Researcher: The site on phosphoserine phosphatase 1 from Clostridia mixes greasy helical side chains with charges of both signs. How does an antibody cover the first without stranding the second away from water?

Target: MTTRLYIARHGQSEWNLENKIQGIQDTNLTETGIRQAQLLAKRLKSEKIDCIYSSDLKRAHETAQIIAQEFGLEVKKIPELREMSFGVWEGLTAEEINKLYKEIYQLWRINPDKAVIEKAETLKEVQKRILIETYNIIEENRGKNILIVSHGTSIKALILGILGIDLSFYPKIRLDNTSLNIIDIKEDGKAVLVLLNDTCHLRSDV

Starting Fv: VH: QVQLQQWGAGLLKPSETLSLTCGVYGESARYGFWSWVRQPPGKRLEWIGEILYESIANYHPSLKSRVTISLDMSKNQFSLNLTSVTAADTAVYFCARPGKDNITALEPWGQGTLVTVSS VL: DIQMTQSPSFVSASVGDRVTITCRASQGVSNILAWYQQKPGKAPKLVIYAVSNLHSGVPSRFSGSGSGTEFTLTISSLQPEDFATYYCQHDFQHWSFGQGTKLEIK

Co-folded model of the target and the binder:
């Protein structure tokens, strides 16, 4: 009996468009983000989703709600699925961070697992909380198709943790808005990565 | 309230395998990361590793090649195996879990087991 | 690894005294520092988590503070049962502990 995780990043937000670090700031989806979520929902209709969970931040929850409408399902909001808190970086662009926090920013880009950002979570802390919660969700839904809607950094940390890959590999993974990732969890707990950063639903958008 | 109790052999010869078990009482061991920590005589505490759900284990890099932590959810127990022991592995070994209110702190701890590696 | 260095290594104090123990991290850390009390032959017990929060059941004479690289544990009025070794701890990449401060009552 295999449990299938469908893991999606939220649609484009206002601060994605402005290239600002969001963290736990509660930003809204853009019209583009809503359209991206609608396209993902259409793609997922054939996948027989049994349950839907999301971060409680608006951009992720609204993405999940748009998808849930296609399945007649409720979305369960889970605070532990939130994005990494980026502390003093929240609201800043990469250029502003590089100017104000150059050494820590360089460390984040190369070895994010070693970076400590003022008033932020560490990448390890994010990985711990999202792993704990994801495995609770798996235990409650064994053998089912589970959709989880979360954020860029939190999903990368989750995938690396499930696969037993060191967090130093974080910079080598890219996750686009509404990208779909699929992991199968076998009965013995072994995990198989089936799909990573897939956005084929966006290519049919004209 | 969660309580941890540990057992296992306390006297080993060099090259043997250290094997300790920790029983979890008052909550399910399927929730949260469960840790092993050791304290060599007169020295600071050293974290060994942790396990989540029987499948996600993290180990201190200096011990990774010799250590295995296992979780048996049906028995509500987790265990430590440390292979190829030497006198440097003599320590009091504790099991512990992340704190109820904060997963970045350890509470509660097991009672501790002195493991002595003879020469 | 982040090195956690405590000072002083040893304190001799009388009942009723105010005692302060300092923990320094080799790099800046977030608000994930904890303090433990350990009596001879016993497991450590959590005193403070997240820099300044008292663990349930810990007397209010204990307090924690600090930020960045420097953190303190304070006992405002020392009691006989406070004799112990105190450790700071950070969970950055993996759990890391200070070398301890032994507090003797006298």
């Amino acid at each position: 009996m295999t449990t299938r995780l469908y893991i999606a990043r939220h649609g484009q937000s206002e601060w994605n468009l402005e290239n600002k670090i969001q963290g736990i700031q509660d930003t809204n989806l853009t019209e583009t983000g809503i359209r991206q979520a609608q396209l993902l929902a259409k793609r997922l209709k054939s996948e027989k989703i049994d349950c839907i969970y999301s971060s409680d931040l608006k951009r992720a929850h609204e993405t999940a709600q748009i998808i849930a409408q296609e399945f007649g399902l409720e979305v369960k909001k889970i605070p532990e699925l939130r994005e990494m808190s980026f502390g003093v970086w929240e609201g800043l662009t990469a250029e502003e961070i590089n100017k104000l926090y150059k050494e820590i920013y360089q460390l984040w880009r190369i070895n994010p697992d070693k970076a400590v950002i003022e008033k932020a979570e560490t990448l390890k802390e994010v990985q711990k909380r999202i792993l704990i919660e994801t495995y609770n969700i798996i235990e409650e839904n064994r053998g089912k198709n589970i959709l989880i809607v979360s954020h860029g950094t939190s999903i990368k940390a989750l995938i690396l943790g499930i696969l037993g890959i060191d967090l130093s590999f974080y910079p080598k993974i890219r996750l686009d808005n509404t990208s779909l990732n699929i992991i199968d969890i076998k009965e013995d707990g072994k995990a198989v990565l089936v799909l990573l950063n897939d956005t084929c639903h966006l290519r049919s958008d004209v | 309230q969660v309580q941890l109790q540990q057992w296992g052999a306390g006297l080993l010869k060099p090259s043997e395998t250290l094997s300790l078990t920790c029983g979890v009482y008052g909550e399910s061991a399927r929730y949260g990361f469960w840790s092993w920590v050791r304290q060599p005589p007169g020295k600071r505490l050293e974290w060994i590793g942790e396990i989540l759900y029987e499948s996600i284990a993290n180990y201190h890099p200096s011990l990774k090649s010799r250590v295995t932590i296992s979780l048996d959810m049906s028995k509500n127990q987790f265990s430590l195996n440390l292979t190829s022991v030497t006198a440097a592995d003599t320590a009091v070994y504790f099991c512990a879990r992340p704190g109820k209110d904060n997963i970045t702190a350890l509470e509660p701890w097991g009672q501790g087991t002195l493991v002595t590696v003879s020469s | 690894d982040i090195q956690m260095t405590q000072s002083p290594s040893f304190v001799s104090a009388s009942v009723g005294d105010r005692v302060t123990i300092t923990c320094r991290a080799s790099q800046g850390v977030s608000n994930i520092l904890a303090w433990y009390q350990q009596k001879p032959g016993k497991a450590p017990k959590l005193v403070i988590y997240a820099v300044s929060n008292l663990h349930s059941g810990v007397p209010s004479r204990f307090s924690g503070s600090g930020s960045g690289t420097e953190f303190t544990l304070t006992i405002s009025s020392l009691q006989p049962e406070d004799f112990a070794t105190y450790y700071c701890q950070h969970d950055f990449q993996h759990w890391s502990f200070g070398q301890g401060t032994k507090l003797e009552i006298k």

Modeller: The structures here are modelled, so every effect on binding is a prediction rather than a measurement. Numbering runs sequentially along each chain. At the start, the heavy-chain loops cover target Leu131, Ile132 and Tyr135, while heavy-chain Glu50 and light-chain Asp91 form salt bridges with target Lys128. Each variant is compared with the parent, the best design so far.

Researcher: What happens with heavy-chain G32K and F33M?

Modeller: The calculation strongly disfavors them. Met33 rests against target Lys128 and Ile132 as the phenylalanine does. Gly32 grazes target Ile132, whereas Lys32 finds no lasting partner, and light-chain Ser30 gains a hydrogen bond to target Glu125. These contacts do not explain so large a penalty.

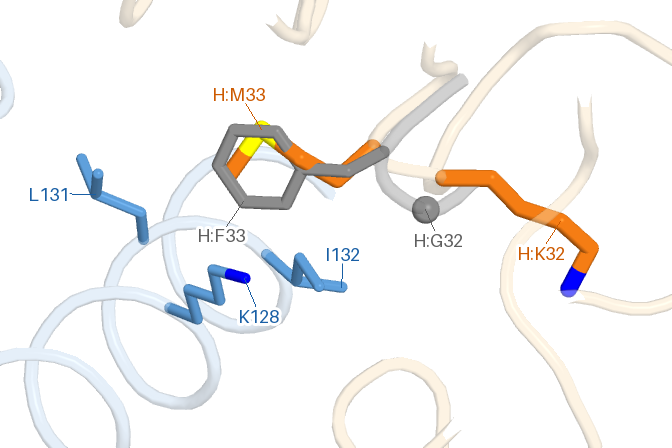
Heavy-chain F33M and G32K near target Lys128, Leu131 and Ile132, with old side chains gray, new ones orange and target residues blue. Throughout, dashed lines are the polar contacts of just the one model drawn; a bond that most other predictions lack is treated as absent in the text.

Researcher: And heavy-chain Y31K with I103V?

Modeller: The predicted effect is about neutral, so the parent stays. Lys31 only brushes target Asn136, where the tyrosine packs. The shorter Val103 keeps target Ile132 but lets go of Lys128 and Arg129. The bond from light-chain Ser30 to target Glu125 appears again and may offset some lost packing.

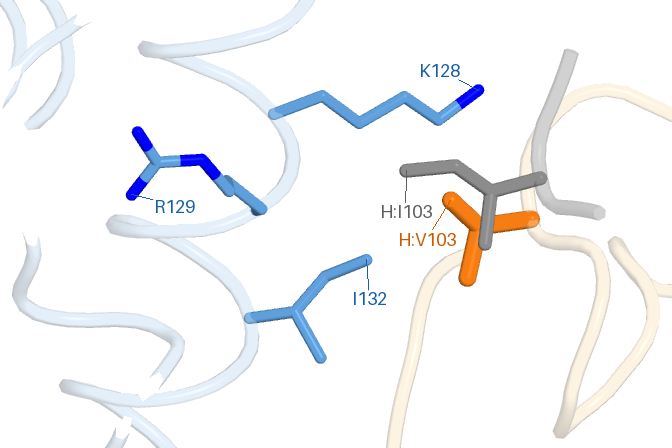
Heavy-chain I103V beside target Lys128, Arg129 and Ile132.

Researcher: How about heavy-chain L52I with light-chain D91N?

Modeller: That is computed to be very unfavorable, and no reliable binding geometry emerges. In the parent, Leu52 lies against target Leu131 and Ile132, and Asp91 pairs with target Lys128. Isoleucine branches closer to the backbone and asparagine lacks the charge; either could be responsible.

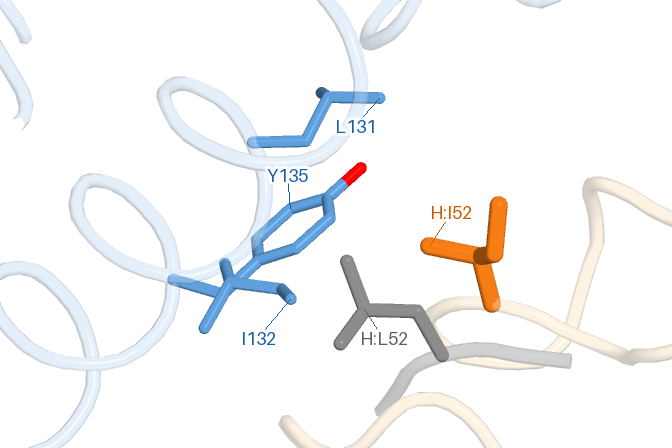
Heavy-chain L52I with target Leu131, Ile132 and Tyr135.

Researcher: What of heavy-chain F33T with light-chain D91E?

Modeller: The predicted effect is strongly negative, and the antibody's placement becomes uncertain. Threonine offers less surface than phenylalanine for target Lys128 and Ile132. Glutamate retains the charge, but its extra length may misalign the salt bridge to that lysine.

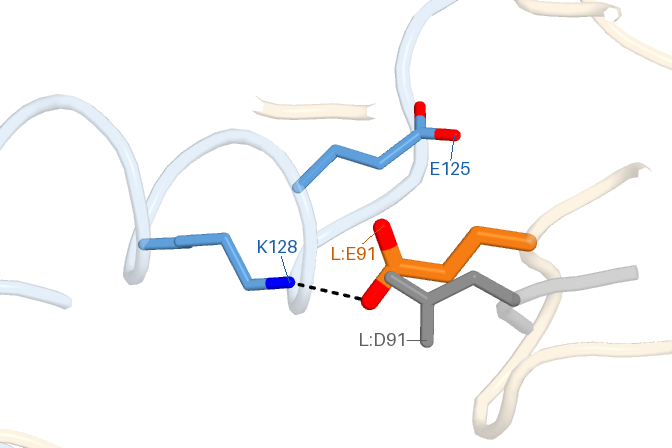
Light-chain D91E near target Glu125 and Lys128.

Researcher: Heavy-chain F33W and E50G?

Modeller: They are heavily disfavored by the calculation, with no trustworthy complex to inspect. Tryptophan may be too bulky for the phenylalanine's place against target Lys128 and Ile132, while glycine removes one of the carboxylates serving that lysine.

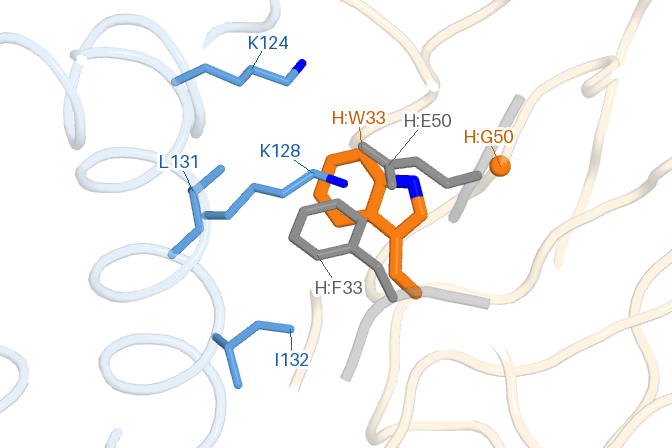
Heavy-chain F33W and E50G with target Lys124, Lys128, Leu131 and Ile132.

Researcher: What does heavy-chain L52G do alongside light-chain Q93D?

Modeller: This pair is computed to be highly unfavorable, and the binding mode is unresolved. Glycine deletes the side chain that covers target Leu131 and Ile132. Gln93 only skims target Asp113, Lys114 and Lys124, and the effect of an acid among those mixed charges is hard to infer.

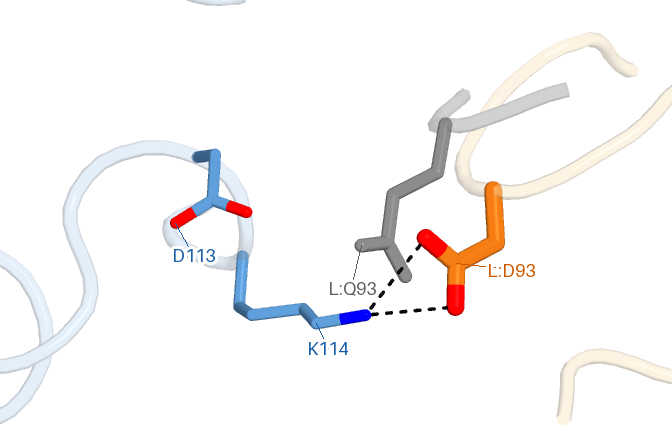
Light-chain Q93D beside target Asp113 and Lys114.

Researcher: And heavy-chain G32R with Y53L?

Modeller: The calculation gives a large negative effect and cannot place the antibody reliably. The parent's Tyr53 lies against target Tyr135 and hydrogen-bonds to target Glu139, a bond that leucine's side chain cannot make. Arginine may also be hard to fit where glycine grazes target Ile132.

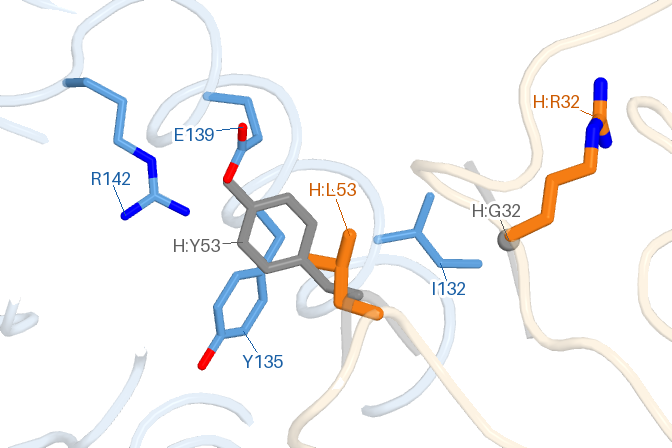
Heavy-chain Y53L and G32R with target Ile132, Tyr135, Glu139 and Arg142.

Researcher: What about heavy-chain E107G with light-chain N31D?

Modeller: This variant is favored by the calculation and becomes the parent. Neither position holds a stable contact with the target, before or after. Elsewhere, light-chain Ser30 hydrogen-bonds to target Glu125, and heavy-chain Arg30 approaches the like-charged target Arg142. Both shifts also occur in the neutral variant, so the contacts leave the gain unexplained.

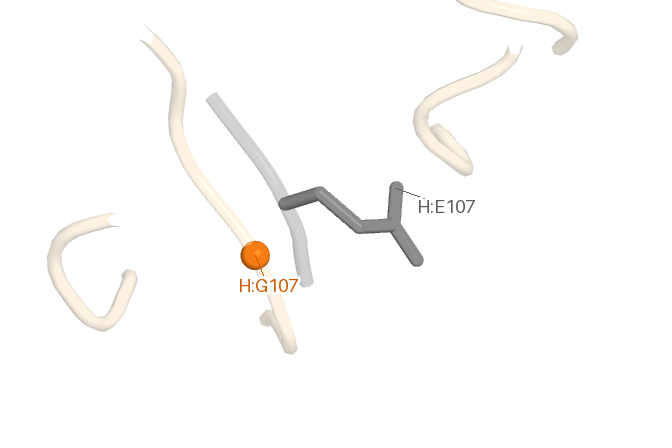
Heavy-chain E107G, with no target residue near enough to draw.

Researcher: On that parent, how do heavy-chain F33S and S55N fare?

Modeller: Their predicted effect is sharply negative, without a dependable bound structure. A small polar serine probably cannot replace the ring's packing against target Lys128 and Ile132. Asparagine also enlarges Ser55, which sits against target Gly189, so the blame cannot be assigned.

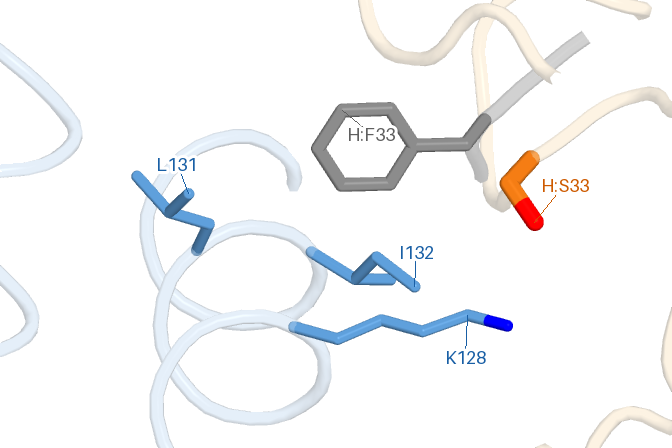
Heavy-chain F33S near target Lys128, Leu131 and Ile132.

Researcher: Heavy-chain R30N with F33R?

Modeller: These are computed to be very unfavorable, and the new contacts are uncertain. Asparagine cannot keep Arg30's salt bridge to target Glu139. Arg33 would put a positive charge where phenylalanine meets target Lys128 and Ile132, plausibly repelling the lysine.

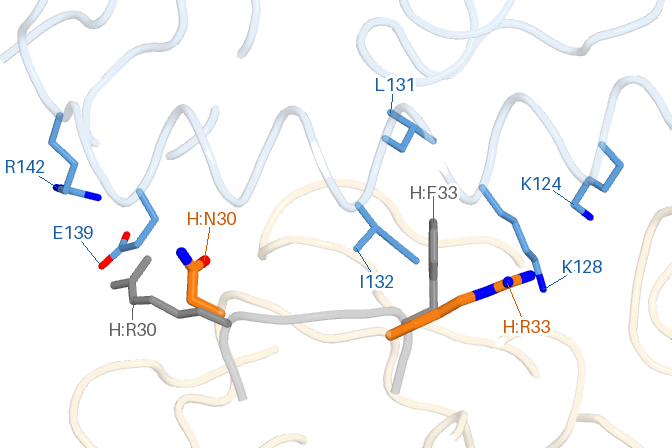
Heavy-chain F33R and R30N laid onto the parent's pose, near target Lys128, Ile132, Glu139 and Arg142.

Researcher: What follows from heavy-chain I103Q and light-chain H94D?

Modeller: The calculation disfavors them, though less severely. Gln103 keeps target Ile132 but loses Lys128 and Arg129, and Asp94 loses the histidine's faint touch on target Lys124. Heavy-chain Tyr53 trades hydrogen bonds with target Glu139 and Arg142 for one with Asn136. Val103 sheds the same packing in the neutral variant, so glutamine's polarity, the new acid or that rearrangement seems a likelier cause.

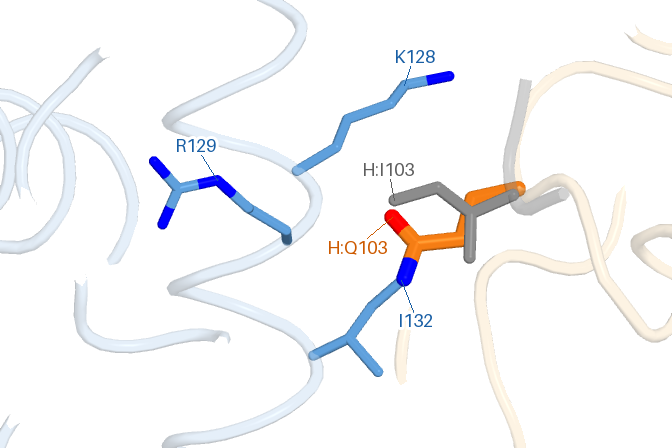
Heavy-chain I103Q with target Lys128, Arg129 and Ile132.

Researcher: And heavy-chain Y31R with F33L?

Modeller: The predicted effect is positive, and both carry forward. Where Tyr31 leans on target Asn136, Arg31 reaches target Glu139 and Glu140, forming a salt bridge with the latter. Leu33 preserves the packing against target Lys128 and Ile132. Adding a complementary charge while keeping hydrophobic cover may explain the gain, though neither mutation is isolated. Heavy-chain Tyr53 also gains target Gly189, while heavy-chain Ile56 leaves target Ile162 and heavy-chain Glu50 loses its salt bridge.

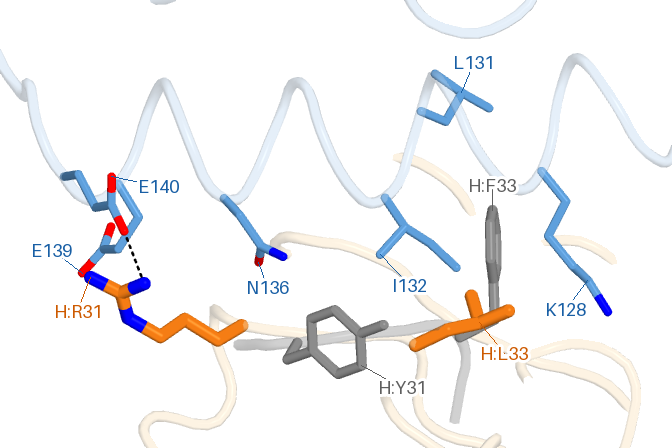
Heavy-chain Y31R and F33L with target Lys128, Ile132, Asn136, Glu139 and Glu140.

Researcher: What about heavy-chain G32T and S55T?

Modeller: They are computed to be favorable and join the parent. Thr55 keeps serine's hydrogen bond to the backbone of target Gly189 and extends its packing to target Lys190, plausibly through the added methyl group. Position 32 shifts its glancing contact from target Asn136 to Ile132. Heavy-chain Arg31 loses its salt bridge to target Glu140, so that pairing appears dispensable.

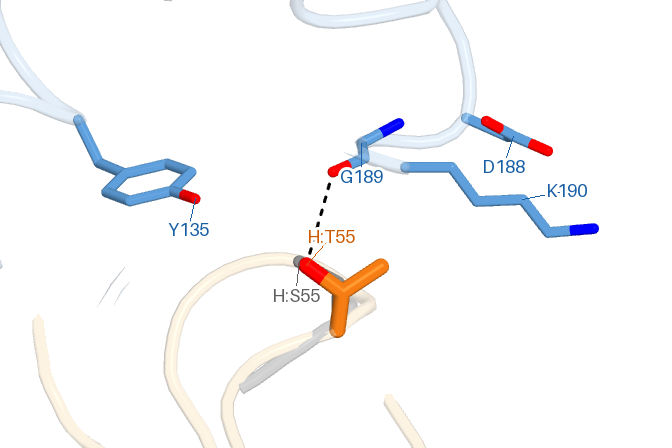
Heavy-chain S55T beside target Tyr135, Asp188, Gly189 and Lys190.

Researcher: And heavy-chain T32I with light-chain D91M?

Modeller: The calculation strongly disfavors this variant. Ile32, like the threonine, just grazes the target's Ile132. Met91 lies against target Glu125 and Lys128 but gives up aspartate's salt bridge to the lysine. Heavy-chain Glu50 regains its own bridge there, apparently without compensating, and heavy-chain Tyr53 loses its hydrogen bond to target Glu139.

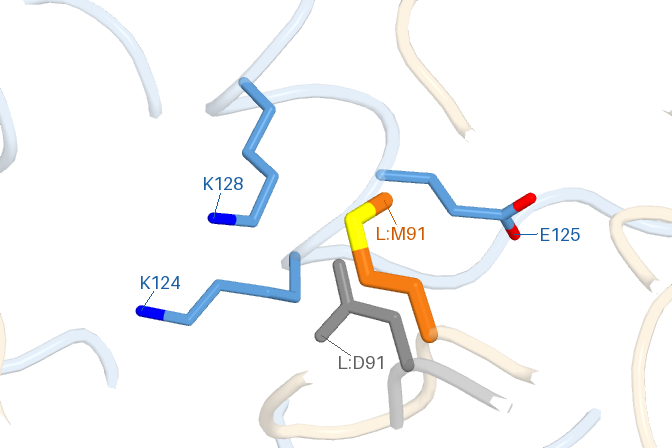
Light-chain D91M near target Lys124, Glu125 and Lys128.

Researcher: Which design comes out best overall?

Modeller: The one carrying heavy-chain Y31R, G32T, F33L, S55T and E107G with light-chain N31D. It is strongly favored over the start by the calculation, and its interface is confidently predicted.

Its sequence: VH: QVQLQQWGAGLLKPSETLSLTCGVYGESARRTLWSWVRQPPGKRLEWIGEILYETIANYHPSLKSRVTISLDMSKNQFSLNLTSVTAADTAVYFCARPGKDNITALGPWGQGTLVTVSS VL: DIQMTQSPSFVSASVGDRVTITCRASQGVSDILAWYQQKPGKAPKLVIYAVSNLHSGVPSRFSGSGSGTEFTLTISSLQPEDFATYYCQHDFQHWSFGQGTKLEIK

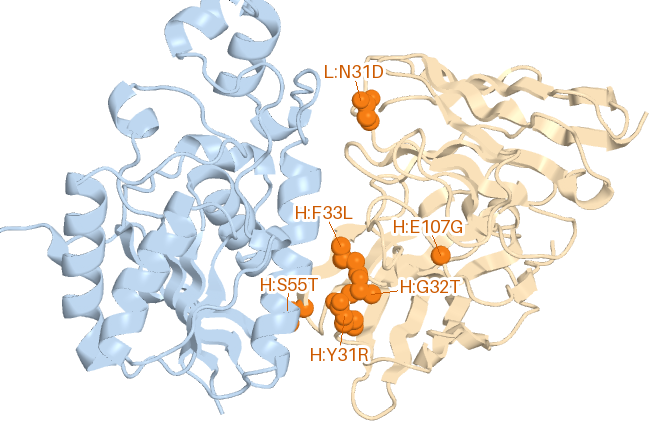
The whole final complex, with the target pale blue, the binder pale orange and side chains that differ from the start as orange spheres.

Researcher: So what does this target want from a binder?

Modeller: The predictions favor hydrophobic cover over target Leu131, Ile132 and Tyr135, supplied by heavy-chain Leu33, Leu52, Ile56 and Ile103, with light-chain Phe92 against target Lys114, Val116 and Thr122.

Around that they favor matched polar partners. Light-chain Asp91 pairs with target Lys128, and every variant replacing it is strongly disfavored, even with glutamate. Heavy-chain Arg30 and Tyr53 engage target Glu139, heavy-chain Arg31 hydrogen-bonds to target Asn136, and the small hydroxyl-bearing heavy-chain Thr55 and light-chain Ser30 bond to the target's Gly189 backbone and Glu125, respectively.

In the heavy chain, the predictions argue against polar, charged or oversized residues at 33, lysine, arginine or isoleucine at 32, and replacing Leu52 or Tyr53. Since the mutations all come in pairs, each single-position preference remains an inference.